Client: The target is a bacterial protein, the large polyvalent protein associated domain-containing protein. Its site mixes acidic loops with exposed hydrophobic side chains. How does an antibody cover the greasy parts without stranding charged groups away from water?

The target sequence is: MRLNVNPLESVGDVKFGMTREEVRSIFGDAEEFKKDPDDDITTDDFGFCHVFYDEDDRCEAVEIFDAEVFIDGKQVYPIDMEKVIELLPDLEEDDIGPISYERSIGIYAPDDEMESILFGRDGYYD

The starting antibody Fv is: VH: QVQLVQSGAEVKKPGASVKVSCKAFGYRFTDYTSHWVRQAPGQGLEWVGWINLDTGKTNYAQKFQGRVTMTRDTSISTAYMELSRLRSDDTAVYYCARGYSKLGPHEIWGQGTMVTVSS VL: DIQMTQSPSSVSASVGDRVTIACRASESVGLSLNWYQQRPGKAPQLLIYASKYLQSGVPSRFSGSGSGTDFTLTINSLQPEDFATYYCQQTWNKTYTFGGGTKLEIK

Co-folded model of the target and the binder:
């Protein structure tokens, strides 16, 4: 599966701000879970990705596990951690993995190998 | 190095209170929730509650409502659990644990604090 | 609070065996179910979150499945370090709950 991402705007055909129903019409059937104990809003699991929703039930982030992800025609996931850091120079180190606060991009790599990549709306990691 | 370090073992009499501390190292303290879990000798795990370290919001297991208070001091990256009106069946190891972040799960557990309640 | 029931309470097995542990919730928790391993004298360690996702660094011989009320932890080809107690935990509502545990003992 190939996904073109416009940071802060869209992941494939899903745009940040879409309703849960709109997202499901694009990505298909989902199962629900809660990741944060403080959340009243569920996360959708589509298998290849998780979609997170804000308090108005609108898409605020997409975390990708099983797809090839491209920004401006260059593959950013899955690739080596060294390569993604070169391609995304605004990444800042954190103990779980690097984050771009400016572009709301998170890389989950607690063992220094990419396990997922997240794209969020403006300010998602603020 | 990312870790959670808890205060030392305590021996208390019935009716007293205990306050266990949990100091965080090597990560941004307020990005996470803190969970407290206890385990009586030879028994299973029992969830006590959680605290949002940014807002101070708490939620406690119904069993502990009215006896437990969870707080934090963000200036020293330390979470606290206080249990009052102690009784012998509160004898347990008390663990603190770091919950989830917006980047994903990476749970870190403290070493545990033995609290013994006896006359 | 949502009640979590584990079965069996204990199981004896040999190195190389396949073991399955069940967990049932008193009401639907979606996929919000974690599995923990605890070795004697140690703090618990997260194995699986959201029913089926392995925590980073957990061997692939561990797997999880299920949704709603019925969940399963499977350990393929047991290793000596796998003899421990296993707990499920629901993470669906704001008051988390553990199962009673399943002790896995060497035969």
């Amino acid at each position: 599966m190939r996904l073109n991402v416009n940071p802060l705007e869209s992941v494939g055909d899903v745009k940040f701000g879409m309703t849960r129903e709109e997202v499901r019409s694009i990505f298909g059937d989902a199962e629900e879970f809660k990741k944060d104990p403080d959340d009243d809003i569920t996360t959708d699991d589509f298998g290849f990705c998780h979609v997170f929703y804000d308090e108005d039930d609108r898409c605020e982030a997409v975390e990708i596990f099983d797809a090839e992800v491209f920004i401006d025609g260059k593959q950013v996931y899955p690739i080596d951690m060294e390569k993604v850091i070169e391609l995304l120079p605004d990444l800042e180190e954190d103990d779980i993995g690097p984050i771009s606060y400016e572009r709301s991009i998170g890389i989950y790599a607690p063992d220094d190998e990419m396990e997922s990549i997240l794209f969020g709306r403006d300010g998602y990691y603020d | 190095q990312v870790q959670l370090v808890q205060s030392g073992a305590e021996v208390k009499k019935p009716g007293a209170s205990v306050k266990v501390s949990c100091k965080a190292f090597g990560y941004r303290f307020t990005d996470y929730t803190s969970h407290w879990v206890r385990q009586a000798p030879g028994q299973g795990l029992e969830w006590v509650g959680w605290i949002n370290l940014d807002t101070g919001k708490t939620n406690y297991a119904q069993k502990f409502q009215g006896r437990v208070t969870m707080t934090r001091d963000t200036s020293i990256s330390t979470a606290y659990m206080e249990l009052s009106r102690l009784r012998s069946d509160d004898t347990a190891v008390y663990y603190c644990a770091r919950g989830y972040s917006k980047l994903g799960p990476h749970e870190i557990w403290g070493q545990g604090t033995m609290v013994t309640v006896s006359s | 609070d949502i009640q979590m029931t584990q079965s069996p309470s204990s199981v004896s097995a040999s190195v190389g065996d396949r073991v399955t542990i069940a967990c049932r919730a008193s009401e639907s928790v979606g996929l919000s179910l974690n599995w923990y391993q605890q070795r004697p004298g140690k703090a618990p360690q997260l194995l699986i979150y959201a029913s089926k996702y392995l925590q980073s660094g957990v061997p692939s011989r561990f797997s999880g499945s299920g949704s709603g009320t019925d969940f399963t932890l499977t350990i393929n080809s047991l290793q000596p370090e796998d003899f421990a107690t296993y707990y499920c935990q629901q993470t669906w509502n704001k008051t988390y709950t553990f199962g009673g545990g399943t002790k896995l003992e060497i035969k």

Consultant: That depends on where each side chain lands. All the structures here are predicted by computer, and every outcome is calculated from the modelled interface rather than measured. H: and L: mark the binder's heavy and light chains, while target residues have no prefix. Numbering is sequential along each chain, with no antibody scheme applied.

Client: The first step pairs H:Pro105 to Gly in CDR-H3 with L:Thr91 to Glu in CDR-L3. What happens?

Consultant: The pair is expected to reduce affinity. The proline rests against Tyr108 and hydrogen-bonds to it through the backbone, whereas glycine only grazes Ile96. The salt bridge from H:Arg98 to Asp95 also disappears. Either residue at L:91 merely brushes Lys34. A floppier loop may be responsible, though extra negative charge near an acidic target could contribute.

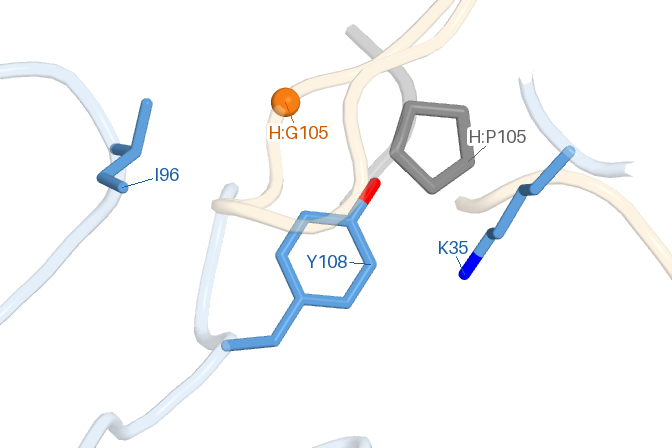
H:Pro105 to Gly near Lys35, Ile96 and Tyr108, with the old side chain gray, the new one orange and target residues blue. Here and below, any dashes link polar atoms that lie close in one sampled model; the text follows the consensus of the predictions, so the two can differ.

Client: What about L:Ser32 to Thr in CDR-L1 with L:Ser56 to Asp in CDR-L2?

Consultant: Predicted affinity is sharply reduced. Originally L:Ser32 meets Phe33 and bonds to the Lys34 backbone, while L:Ser56 touches Pro110 and hydrogen-bonds to Asp111 and Glu115. The mutant cannot be placed reliably, so its contacts are unknown. Repulsion between the new aspartate and those two carboxylates is a reasonable guess.

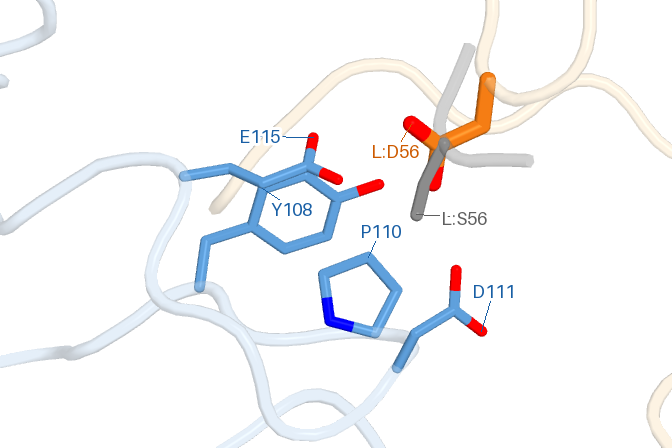
L:Ser56 to Asp, with Tyr108, Pro110, Asp111 and Glu115.

Client: And H:Thr33 to Leu in CDR-H1 with H:Leu103 to Gly in CDR-H3?

Consultant: These are expected to reduce affinity. H:Leu103 covers a largely hydrophobic patch comprising Ile96, Gly97, Ile99, Gly106, Ile107 and Tyr108. Glycine has no side chain to fill that space, which probably matters. However, H:33 also moves from Pro37 to Asp38, so the blame cannot be separated.

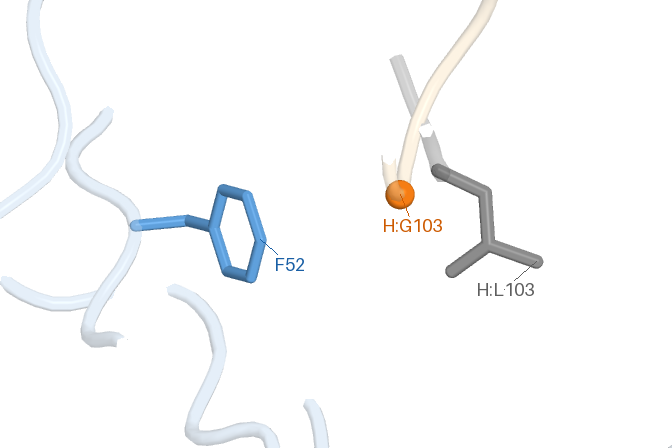
H:Leu103 to Gly near Phe52, with the old binder overlaid on the new pose.

Client: How do H:His35 to Tyr in CDR-H1 and L:Ser32 to Met fare?

Consultant: Expected affinity is about unchanged, so the starting design remains the running best. Methionine lies against Phe33, Lys34 and Pro37 but gives up serine's hydrogen bond, and neighbouring L:Leu31 loses its backbone bond to Glu32. The tyrosine drops histidine's faint contact with Pro37. Added packing may roughly offset the lost bonds.

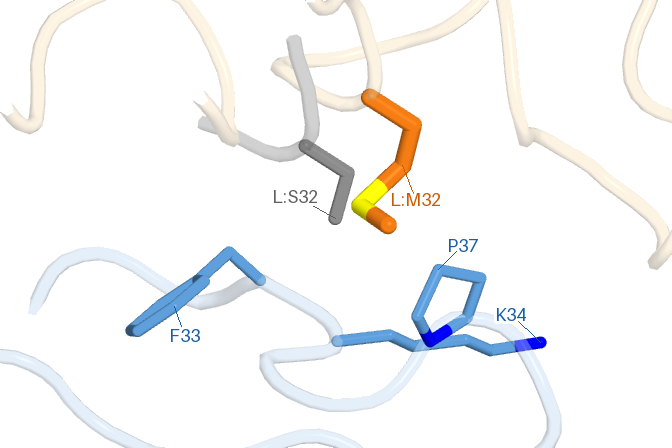
L:Ser32 to Met beside Phe33, Lys34 and Pro37.

Client: What comes of H:Ser101 to Lys in CDR-H3 with L:Tyr96 to Ser in CDR-L3?

Consultant: This step is expected to enhance affinity, and both mutations enter the running best. H:Ser101 skims Ile96, whereas the lysine sits loosely by Lys35 and Asp38. Serine at L:96 keeps tyrosine's contact with Pro37. Nearby, H:Thr33 gains a hydrogen bond to Asp38 and H:His35 gains one to Asp36, although H:Tyr32 lets go of Asp95 and Ile96. More positive charge and less bulk may together help the acidic loop settle.

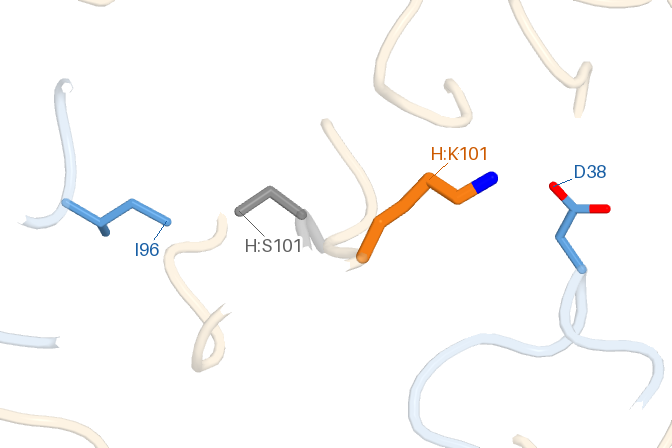
H:Ser101 to Lys, with Asp38 and Ile96.

Client: From there, what about L:Gly30 to Ser in CDR-L1 and L:Lys94 to His in CDR-L3?

Consultant: Predicted affinity holds roughly level, and neither is kept. Serine adds a hydrogen bond to the Glu32 backbone. Histidine touches Asp40 but lacks lysine's salt bridge to it and bond to the Asp38 backbone. The gain and losses plausibly cancel.

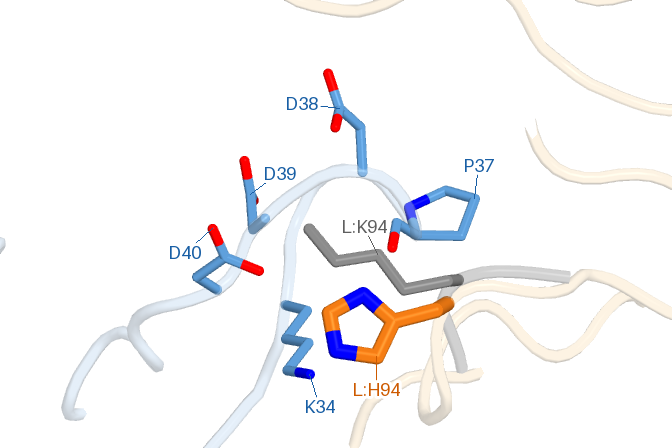
L:Lys94 to His alongside Pro37, Asp38, Asp39 and Asp40.

Client: What does H:His106 to Phe do in CDR-H3?

Consultant: It is expected to reduce affinity greatly. Histidine sits against Ile96, but phenylalanine leaves that contact and scarcely reaches Tyr108. L:Tyr53 also loses a bond to the Gly47 backbone. The position seems to suit the smaller, polar ring despite its hydrophobic neighbour.

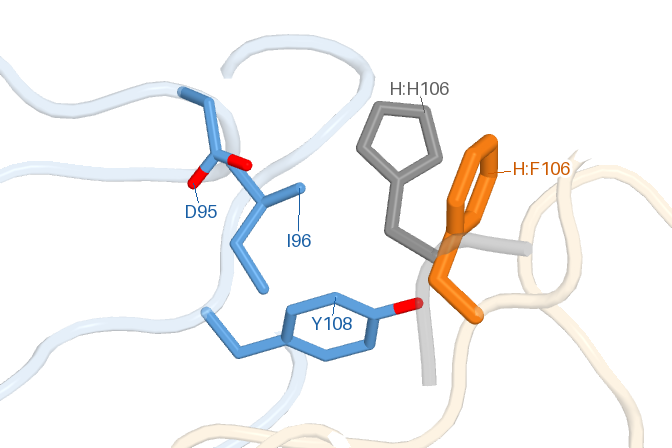
H:His106 to Phe near Asp95, Ile96 and Tyr108.

Client: And H:Lys101 to Gln with L:Asn93 to Phe in CDR-L3?

Consultant: Reduced affinity is the prediction. Glutamine makes no lasting contact and removes a positive charge near Asp38, while phenylalanine, like asparagine, only skirts Pro37. The backbone bond between L:Leu31 and Glu32 goes too. Weaker electrostatic attraction is plausible, but this pair does not isolate it.

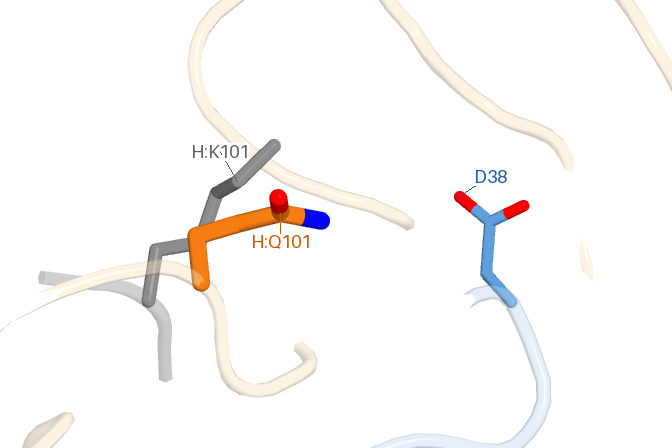
H:Lys101 to Gln, shown with Asp38.

Client: How about the framework mutation L:Tyr49 to Thr?

Consultant: A large reduction in affinity is expected. Tyrosine only lightly touches His50 and Phe65, and threonine has no consistent partner. Those contacts do not explain so large an effect. The ring might support the surrounding binder loops.

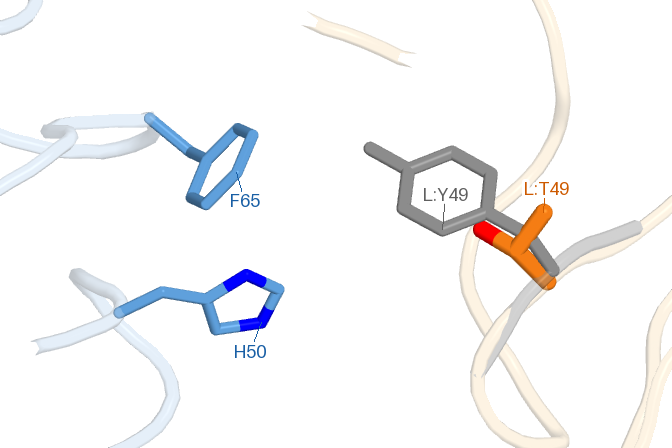
L:Tyr49 to Thr near His50 and Phe65.

Client: What follows from H:Arg28 to Thr in CDR-H1?

Consultant: That is expected to reduce affinity. Arginine just reaches Tyr101, Tyr125 and Asp126, and the shorter threonine loses touch with them. H:Lys102 also trades contacts with Tyr124 and Tyr125 for a salt bridge to Glu60. A long cationic side chain may help beside the target's acidic C-terminus.

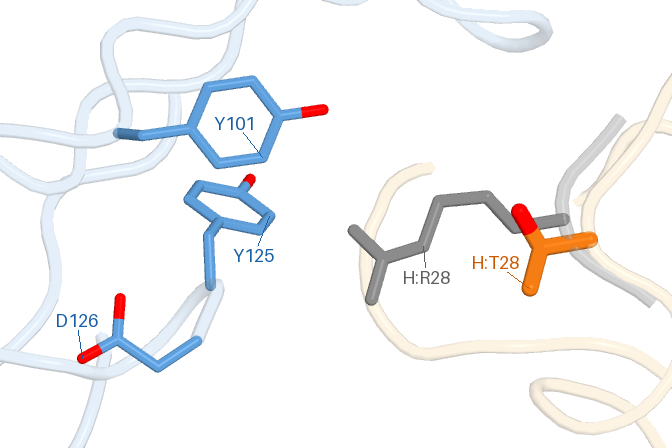
H:Arg28 to Thr, with Tyr101, Tyr125 and Asp126.

Client: And H:Gly104 to Tyr in CDR-H3?

Consultant: Modelled affinity is greatly reduced. Glycine lies at the edge of contact with Lys35, Glu63, Ile96 and Tyr108. Tyrosine gains a hydrogen bond to Asp94 and presses against Ile96, but in CDR-H2, H:Trp50 loses Pro37 and H:Asn52 loses its bond to Asp38. Making room for the ring apparently shifts the binder at the expense of other contacts.

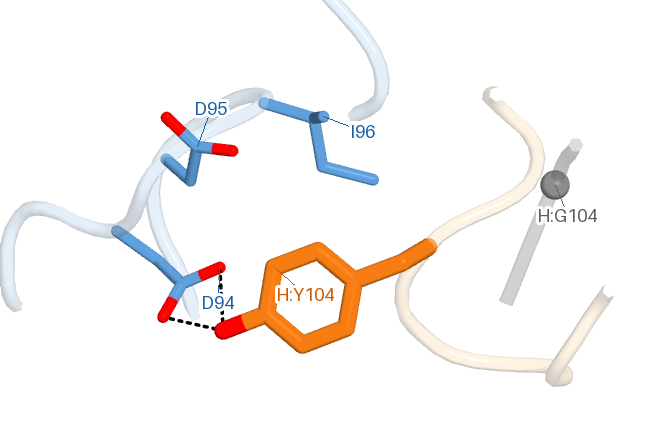
H:Gly104 to Tyr near Asp94, Asp95 and Ile96, with the old binder overlaid on the new pose.

Client: What about H:Leu103 to Phe with L:Tyr53 to Asn in CDR-L2?

Consultant: Together they are expected to reduce affinity. Phenylalanine retains leucine's patch and extends to Glu63, Leu118 and Tyr125. Asparagine, though, hardly reaches His50, whereas tyrosine lies against Asp45 and His50 and hydrogen-bonds to Asp45 and the Gly47 backbone. That loss may outweigh any benefit from phenylalanine.

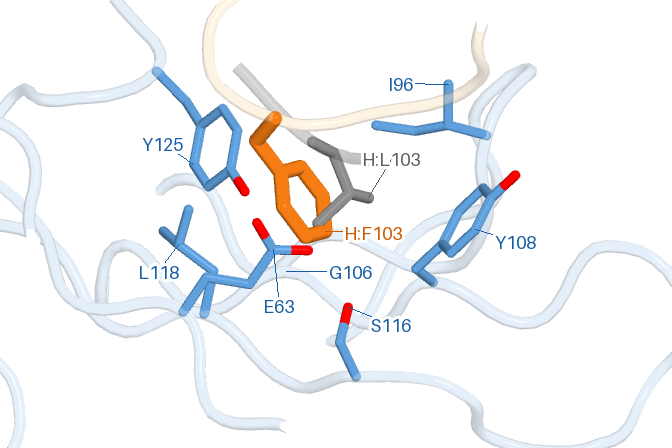
H:Leu103 to Phe among Glu63, Ile96, Tyr108, Leu118 and Tyr125.

Client: And H:Leu103 to Ile with L:Ser96 to Tyr?

Consultant: The prediction is a steep reduction in affinity. Isoleucine keeps leucine's contacts and adds Leu118, and the restored tyrosine still meets Pro37. Elsewhere, H:Thr33 stops packing against Asp38, and L:Tyr53 loses its Gly47 bond. These modest changes leave the size unexplained, though isoleucine's branching near the backbone or tyrosine's bulk could cause strain.

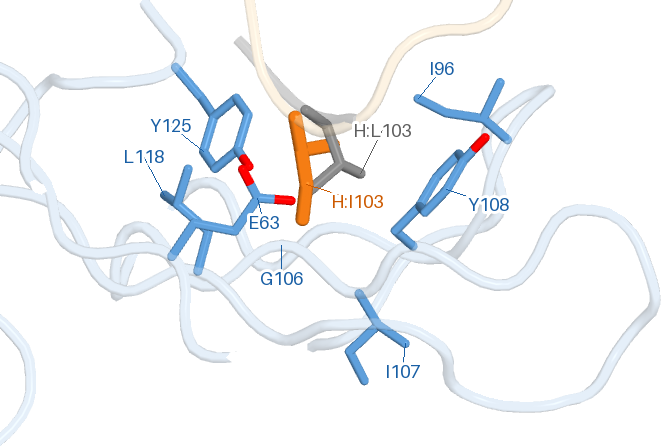
H:Leu103 to Ile among Ile96, Gly106, Ile107, Tyr108 and Leu118.

Client: How does H:Tyr100 to His in CDR-H3 fare?

Consultant: It is expected to enhance affinity and joins the running best. Histidine preserves the packing against Lys35, and its backbone now hydrogen-bonds to Asp36. The L:Ser56 backbone also gains a bond to Tyr108. This lone mutation earns the credit, perhaps because a smaller ring lets the main chain approach the acidic loop.

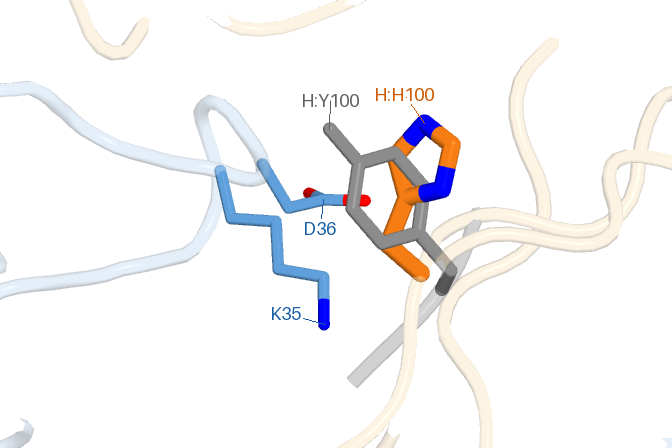
H:Tyr100 to His beside Lys35 and Asp36.

Client: What about H:Leu103 to Gln with L:Trp92 to Met in CDR-L3?

Consultant: Enhanced affinity is expected, so both carry into the running best. Glutamine covers the same patch as leucine, adds Leu118, and hydrogen-bonds to Tyr125 and the Ile107 backbone. Methineine's role is quieter: it keeps the backbone bond to Lys34 and packs there instead of on Thr42. H:Lys101 now forms salt bridges with Asp38 and Asp39, although some hydrogen bonds elsewhere lapse. The amide may satisfy polar groups within the greasy patch, but either mutation could drive the gain.

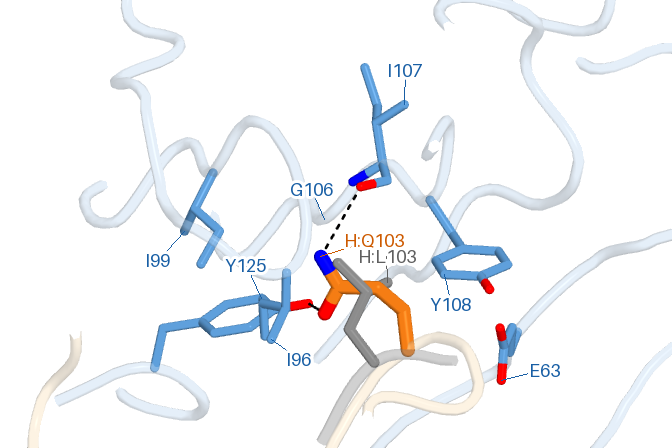
H:Leu103 to Gln among Ile96, Gly106, Ile107, Tyr108 and Tyr125.

Client: And L:Tyr49 to Ile in the framework?

Consultant: This is expected to reduce affinity substantially. Isoleucine packs against Lys35 but loses tyrosine's glancing contacts with His50 and Phe65, and the H:Lys101 salt bridges vanish. Given the similar result with threonine, the ring may help position CDR-H3 in a way that neither branched replacement can.

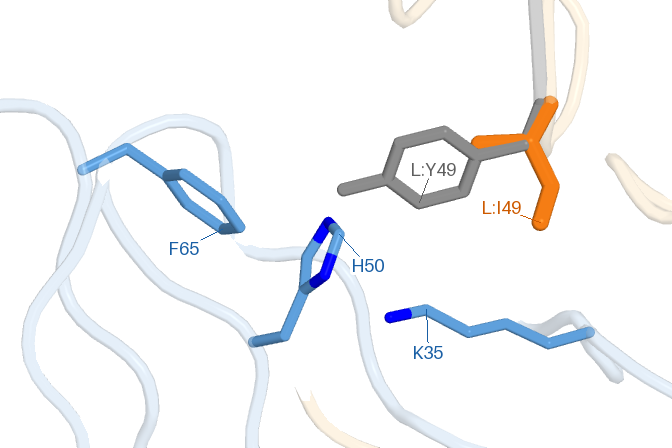
L:Tyr49 to Ile near Lys35, His50 and Phe65.

Client: Which design comes out best overall?

Consultant: The one combining H:Tyr100 to His, H:Ser101 to Lys, H:Leu103 to Gln, L:Trp92 to Met and L:Tyr96 to Ser. Together these are expected to enhance affinity greatly over the start, and the interface is predicted with confidence.

Its sequence is: VH: QVQLVQSGAEVKKPGASVKVSCKAFGYRFTDYTSHWVRQAPGQGLEWVGWINLDTGKTNYAQKFQGRVTMTRDTSISTAYMELSRLRSDDTAVYYCARGHKKQGPHEIWGQGTMVTVSS VL: DIQMTQSPSSVSASVGDRVTIACRASESVGLSLNWYQQRPGKAPQLLIYASKYLQSGVPSRFSGSGSGTDFTLTINSLQPEDFATYYCQQTMNKTSTFGGGTKLEIK

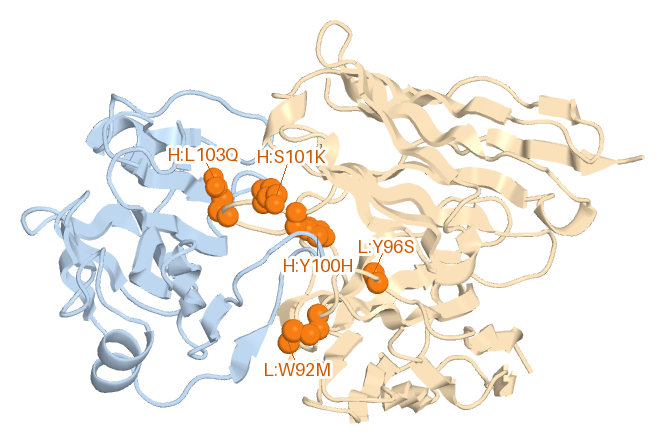
The whole final complex, with the target pale blue, the binder pale orange and side chains that differ from the start as orange spheres.

Client: So what does this target want from a binder?

Consultant: Along the acidic loop from Asp36 to Asp40, the predictions favor hydrogen-bonding groups and positive charge: H:Thr33, H:His35, H:Asn52, the backbone of H:His100, and H:Lys101, with a small serine at L:96. H:Arg98 and L:Lys52 pair with Asp95 and Asp45. At the patch around Ile96 and Tyr108, they favor H:Pro105, H:His106 and a side chain at H:103 that both packs and hydrogen-bonds, though glutamine's support comes only alongside L:Met92. On the light chain, L:Leu31 and L:Ser32 cover Phe33, while L:Tyr53 and L:Ser56 offer hydroxyls to carboxylates.

The predictions argue most directly against a bulky ring at H:104, phenylalanine at H:106, and shortening L:Tyr49 or H:Arg28, even where the original contacts look faint. Paired mutations also caution against emptying H:103 or adding acidic side chains opposite this already acidic surface.